# Fitting a minibinder to IbaG

Let's begin with the surface our binder covered on IbaG, a BolA family iron metabolism protein. It combined a strand edge, offering backbone hydrogen bonds, with a helical face bearing hydrophobic and polar side chains. Every structure here was predicted, and every judgment about binding was drawn from those models without measurement.

The target: METNEIKDVLMQALALDEVHVTGDGSHFQAIVVGELFAGMSRVKKQQTVYAPLMEYIADNRIHALSIKAYTPEEWQRDRKLNGF

The 93-residue starting binder: GLVFEKGNIRVEFEEIEENKFRVTSILDGEEKTFDLTFDPSLFKESEEPQFQAVIYNFNGGRFLMIDMKVVLKDGRIEILSAEFYELSSSSNQ

The two are predicted to dock like this:
Amino acid sequence: METNEIKDVLMQALALDEVHVTGDGSHFQAIVVGELFAGMSRVKKQQTVYAPLMEYIADNRIHALSIKAYTPEEWQRDRKLNGF
Amino acid sequence: GLVFEKGNIRVEFEEIEENKFRVTSILDGEEKTFDLTFDPSLFKESEEPQFQAVIYNFNGGRFLMIDMKVVLKDGRIEILSAEFYELSSSSNQ
């Protein structure tokens, strides 16, 4: 699966301000930014992000997905540390 | 390597290269291994813990999530602890 395909699925399924996906075709890392994460626990944020991607994980188009989810406020504080 | 257990789930981490870990998960007598690479540029150099989850298909539609507590020191990730979740489409676990 291509990184842009994962980005498109996430942007279509969730109200996100930013999505950054890297990977090697089987293992992927996603940074997602959106106000929808406000007030969510860490586990709930993670569940929210992987839910629209579950079918691709189930059929092994995604072998492993690493997630970091931020509100826009959290991201604004941390974006310099992530090279953005 | 590091070993963490919860219920019927056992997960082992072995650092095989700098910031690359071989993850072996064992559930109900079945085993899955994959390599997990951390990108240190995505983390703050700090003694404060930071979190990253990894989600993967264990087998035949059983999904595991490993929520890892880590620190980044001197460009190296140290895994302090991990919590495990078996996932379903309904999130009722």

The binder's fifth strand paired with the target's edge, Ala53 bonding to target Ile67 and Ile55 to target Leu65. Its sixth and seventh strands covered the helical face. In each round, a script mutated the best design so far, which we'll call the parent.

## Round 1: phenylalanine 51 to tyrosine, valine 54 to threonine, tyrosine 85 to lysine

This combination was predicted to be advantageous and became the parent. On strand five, Thr54 gained a hydrogen bond to target Ser66, which valine's side chain could not offer, while Tyr51 still lay against target Arg42. On strand seven, Lys85 only grazed target Val43, where tyrosine had packed. The new bond plausibly helped, though it wasn't tested alone.

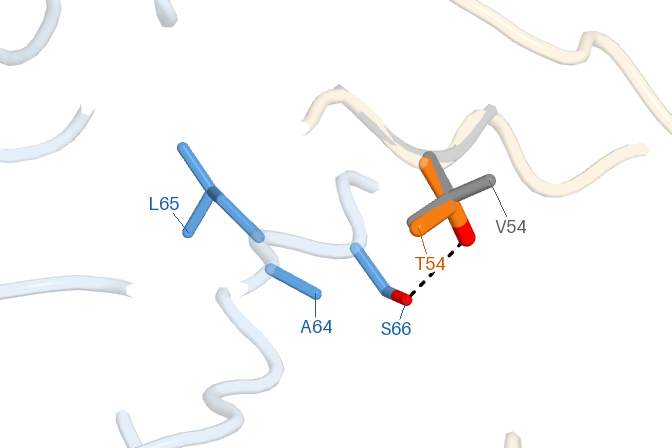
Valine 54 to threonine, with the old side chain gray, the new orange, and target Ala64, Leu65 and Ser66 blue. The close-ups each come from a single predicted structure, whose polar contacts are dashed; some don't hold up in repeat predictions, and the text doesn't count them.

## Round 2: aspartate 67 to alanine

The predicted effect was strongly negative. From strand six, Asp67 had made a salt bridge with target Arg42 and a hydrogen bond to target Gln46. Alanine could supply neither, and the binder could not be placed reliably.

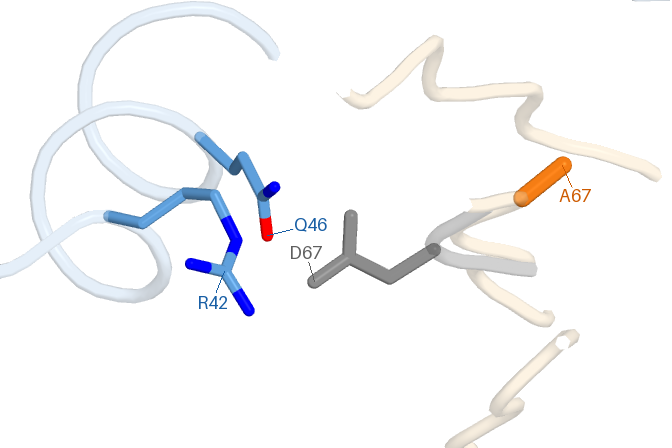
Aspartate 67 to alanine, overlaid on the parent's pose, near target Arg42 and Gln46.

## Round 3: aspartate 67 to threonine

Threonine, too, was predicted to be severely damaging, again leaving the pose uncertain. A hydroxyl apparently could not replace the negative charge facing target Arg42.

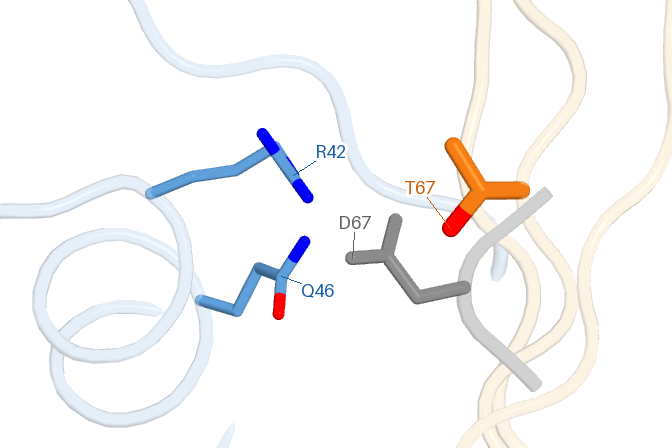
Aspartate 67 to threonine, overlaid on the parent's pose, near target Arg42 and Gln46.

## Round 4: phenylalanine 43 to tryptophan, asparagine 57 to tyrosine, leucine 87 to isoleucine

These mutations were expected to reduce affinity. Binder Asn57 had bonded to the backbone of target Ala58; tyrosine instead leaned on target Ala64, and the binder shifted, perhaps to accommodate the ring. Binder Trp43 stayed peripheral, and Ile87 still met target Tyr50.

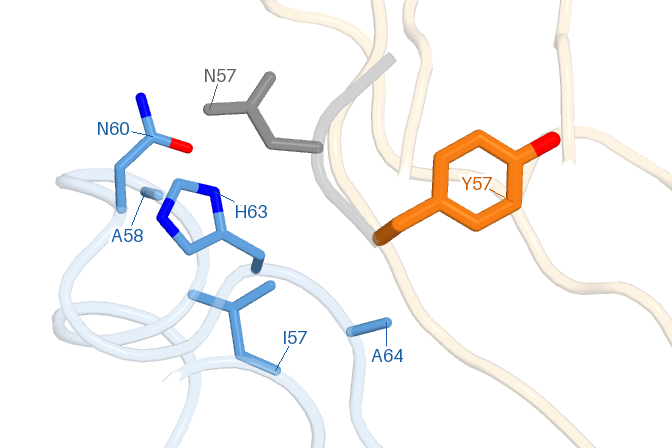
Asparagine 57 to tyrosine, near target Ile57, Ala58 and Ala64.

## Round 5: lysine 44 to arginine

This loop mutation was predicted to be tolerated, but wasn't kept. Arginine formed a salt bridge with target Asp78, yet approached the positive target Arg77, and a backbone hydrogen bond to target Asn82 disappeared. Gains and losses may have cancelled.

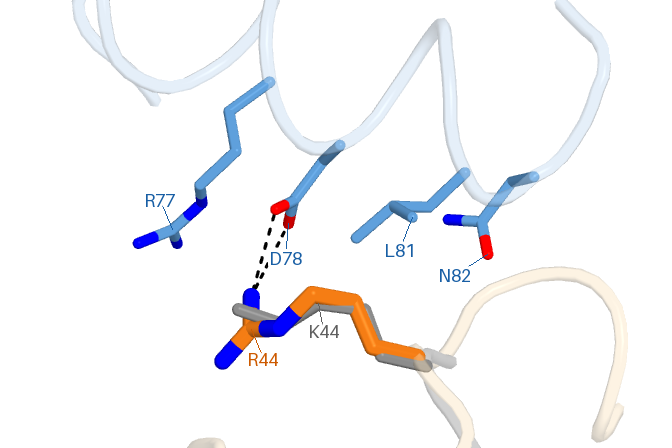
Lysine 44 to arginine, beside target Arg77, Asp78, Leu81 and Asn82.

## Round 6: asparagine 57 to proline

Here the predicted effect was negative. Proline rested against target Ile57 but could not donate asparagine's hydrogen bond. Binder Ile55 also lost contact with target Ile57 and Ile67, suggesting that proline disturbed the strand.

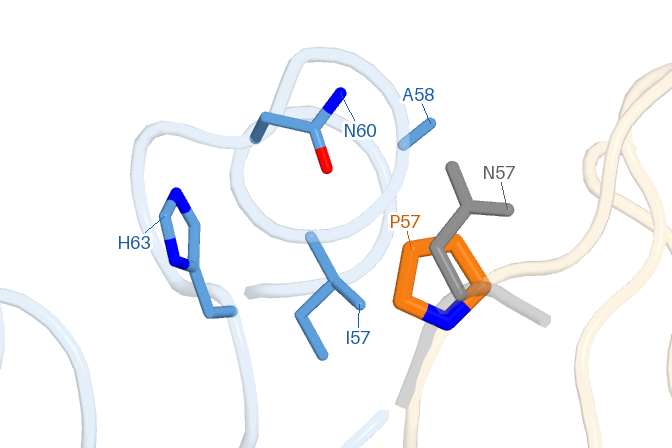
Asparagine 57 to proline, beside target Ile57 and Ala58.

## Round 7: tyrosine 51 to valine, aspartate 67 to alanine, valine 70 to serine

Together these were expected to reduce affinity sharply, and no trustworthy pose emerged. Binder Tyr51 and Asp67 had both engaged target Arg42, whereas binder Val70 had no consistent partner. Recall that losing the aspartate alone had been enough for this outcome.

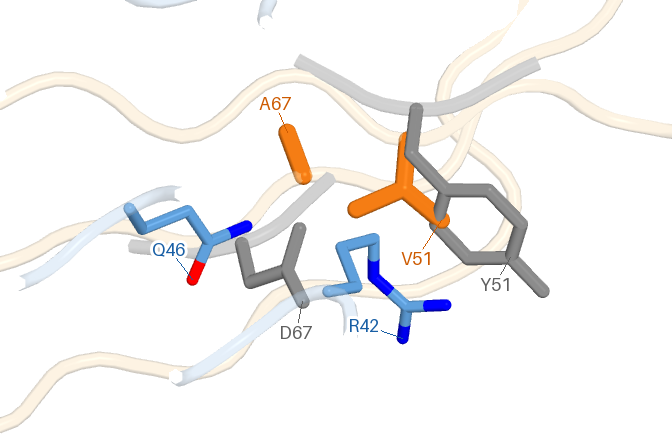
Tyrosine 51 to valine and aspartate 67 to alanine, overlaid on the parent's pose, near target Arg42 and Gln46.

## Round 8: aspartate 74 to lysine, lysine 85 to tyrosine, leucine 87 to valine

This set was expected to enhance affinity and was carried forward. The restored Tyr85 packed against target Val43 and hydrogen-bonded to target Gln46. Binder Val87 kept leucine's contact with target Tyr50 and, along with binder Ile55, reached target Met54. Loop residue Lys74 stayed off the target. Closer hydrophobic packing may explain the gain, but we can't credit one mutation.

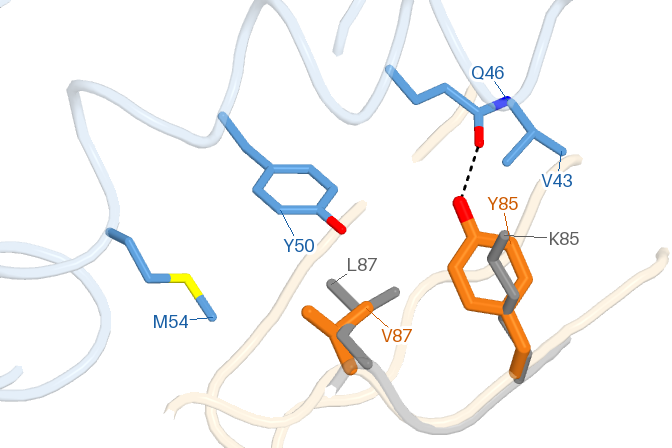
Leucine 87 to valine and lysine 85 to tyrosine, with target Val43, Gln46, Tyr50 and Met54.

## Round 9: aspartate 35 to proline, tyrosine 51 to lysine, tyrosine 85 to leucine

The trio was predicted to be damaging. Binder Lys51 put a positive charge beside target Arg42, probably repelling it, and Leu85 lost tyrosine's contacts with target Val43 and Gln46. Binder Pro35, like aspartate, merely brushed target His27.

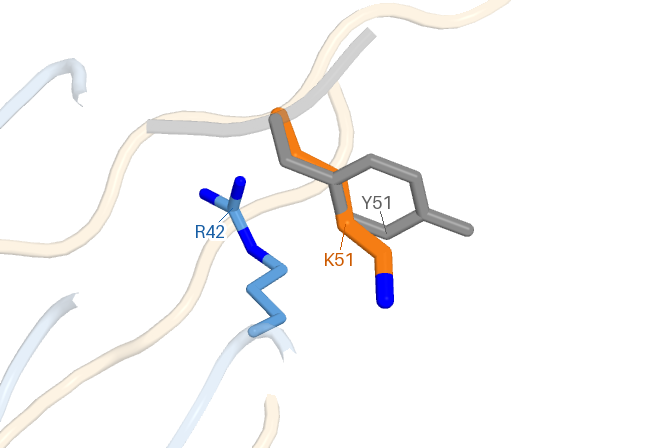
Tyrosine 51 to lysine, beside target Arg42.

## Round 10: phenylalanine 43 to isoleucine, lysine 44 to glutamate, tyrosine 51 to glutamate

The predicted effect was negative again. Binder Glu51 did form a salt bridge with target Arg42. However, the binder's loop lost Phe43's packing against target Lys68 and Lys44's salt bridge to target Asp78, which may have outweighed the gain.

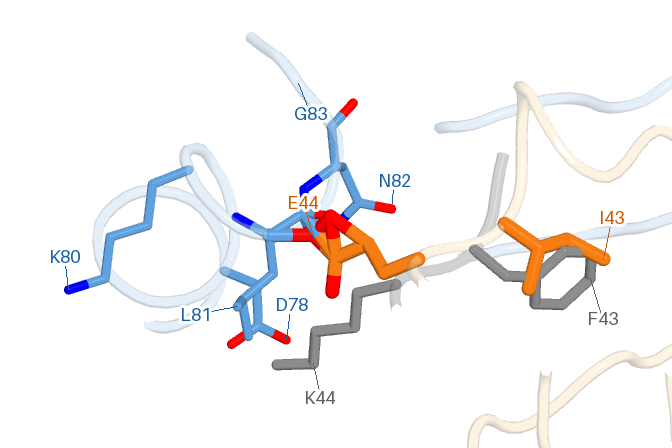
Lysine 44 to glutamate and phenylalanine 43 to isoleucine, with the parent overlaid on the new pose, near target Asp78, Leu81 and Asn82.

## Round 11: tyrosine 85 to asparagine

Asparagine was predicted to be tolerated, though the parent stayed. Contacts with target Val43 and Gln46 vanished, suggesting that the ring had contributed little.

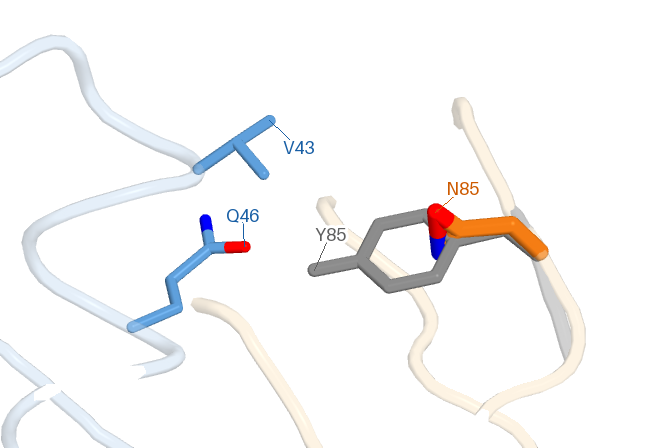
Tyrosine 85 to asparagine, near target Val43 and Gln46.

## Round 12: phenylalanine 43 to tyrosine, glutamine 52 to threonine, tyrosine 56 to phenylalanine

These substitutions were expected to reduce affinity. Binder Gln52 had bonded to target Gln29 and touched target Ser66 and Lys68; the shorter threonine made only glancing contacts. Binder Phe56 left target Ala64, while Tyr43 still met target Lys68. Strand five's fit seemed to have loosened.

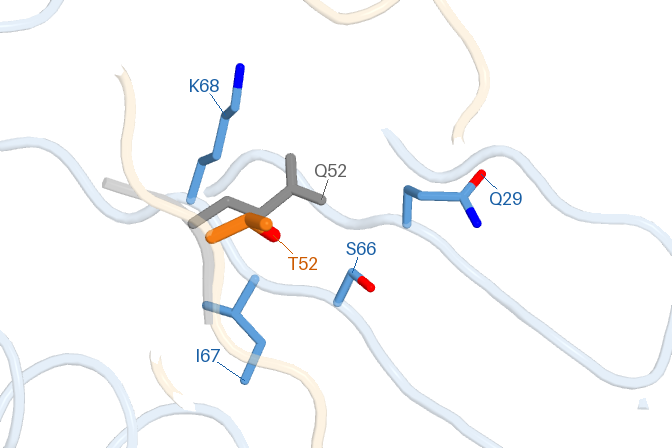
Glutamine 52 to threonine, near target Gln29, Ser66 and Lys68.

## Round 13: phenylalanine 84 to leucine

Predicted to be advantageous, this mutation gave us a new parent. Neither side chain at this strand-seven position consistently touched the target. Binder Asp67 gained packing against target Arg42, but the contacts offered no clear explanation.

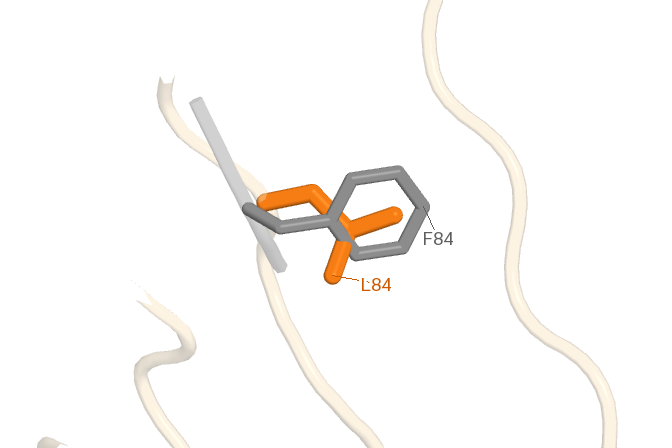
Phenylalanine 84 to leucine, with no target residue close enough to draw.

## Round 14: threonine 54 to isoleucine, asparagine 57 to proline, aspartate 67 to alanine

The predicted effect was strongly negative. This time a pose emerged without binder Asp67, but the bonds to target Arg42 and Gln46 were gone. So were Thr54's hydrogen bond to target Ser66 and Asn57's to the backbone of target Ile57 and Ala58. The nonpolar replacements could make none of them.

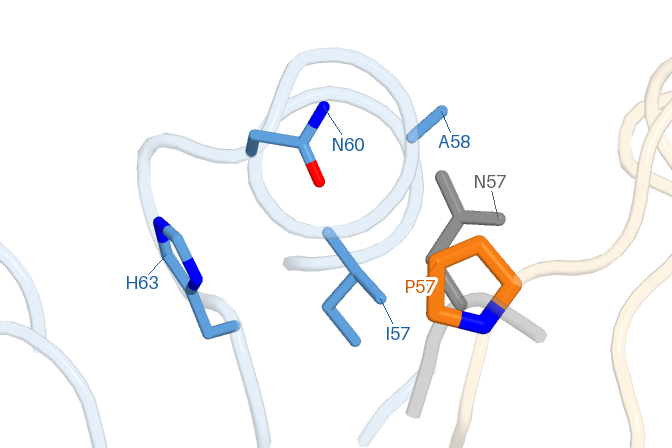
Asparagine 57 to proline, near target Ile57, Ala58, Asn60 and His63.

## Round 15: tyrosine 85 to phenylalanine

Removing the hydroxyl was predicted to be neutral, and tyrosine was retained. Either ring rested on target Val43.

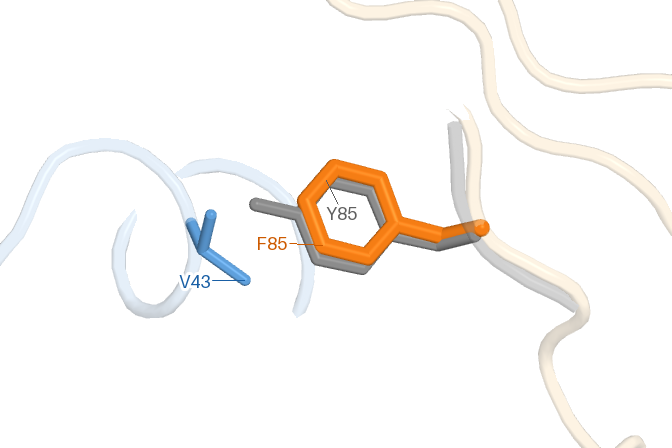
Tyrosine 85 to phenylalanine, beside target Val43.

## Round 16: glutamine 52 to asparagine, methionine 65 to tyrosine, tyrosine 85 to methionine

This combination was predicted to be severely damaging. Binder Tyr65 kept methionine's contacts with target Gln46 and Tyr50, but binder Asp67 lost its hydrogen bond to that glutamine, possibly through crowding by the ring. Binder Asn52 and Met85 scarcely reached target Ser66 and Val43, respectively, so the blame may be shared.

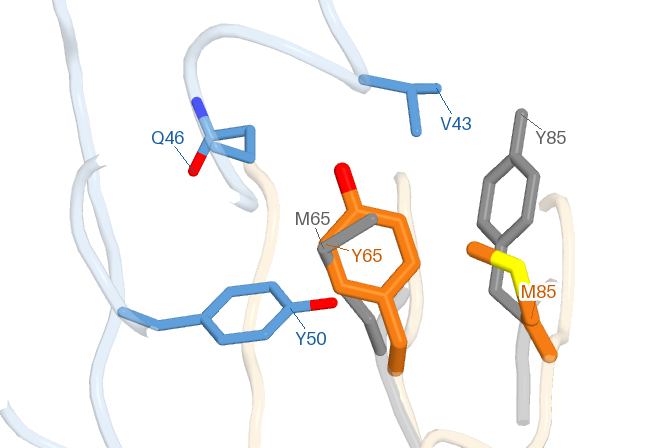
Methionine 65 to tyrosine and tyrosine 85 to methionine, near target Val43, Gln46 and Tyr50.

## What the predictions favored

The best design came from round 13, and its predicted affinity was far above the starting binder's. It carried the new residues Tyr51, Thr54, Lys74, Leu84 and Val87.

Its sequence: GLVFEKGNIRVEFEEIEENKFRVTSILDGEEKTFDLTFDPSLFKESEEPQYQATIYNFNGGRFLMIDMKVVLKKGRIEILSAELYEVSSSSNQ

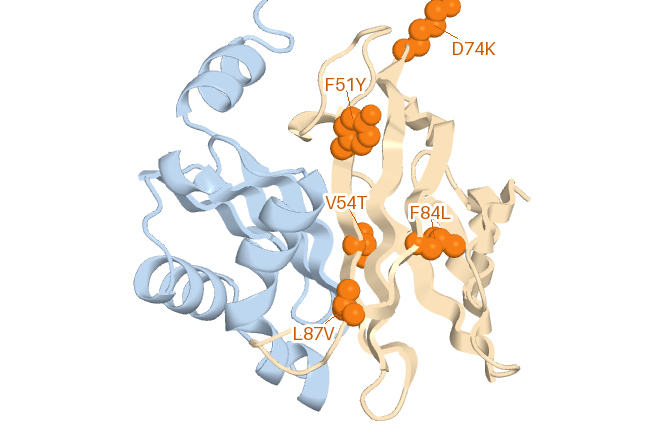
The final complex, with the target pale blue, the binder pale orange, and side chains differing from the start as orange spheres.

So what did IbaG want? The predictions favored a paired strand, held through binder Ala53 and Ile55, with well-placed polar groups around it. Clearest was binder Asp67, facing target Arg42 and Gln46. They also favored binder Asn57 donating to the target's backbone and, less certainly, binder Thr54 and Gln52 beside target Ser66.

The binder's hydrophobic Ile55, Phe63, Met65 and Val87 covered the patch around target Tyr50, Met54 and Ile57, and an aromatic ring at binder position 51 lay against target Arg42. Binder position 85 was permissive, and position 44 accepted lysine or arginine.

The predictions argued against removing binder Asp67 or putting proline at position 57. From combined mutations only, they also cautioned against positive charge at 51, shorter side chains at 52, bulky rings at 57 or 65, and stripping the binder's loop contacts at 43 and 44.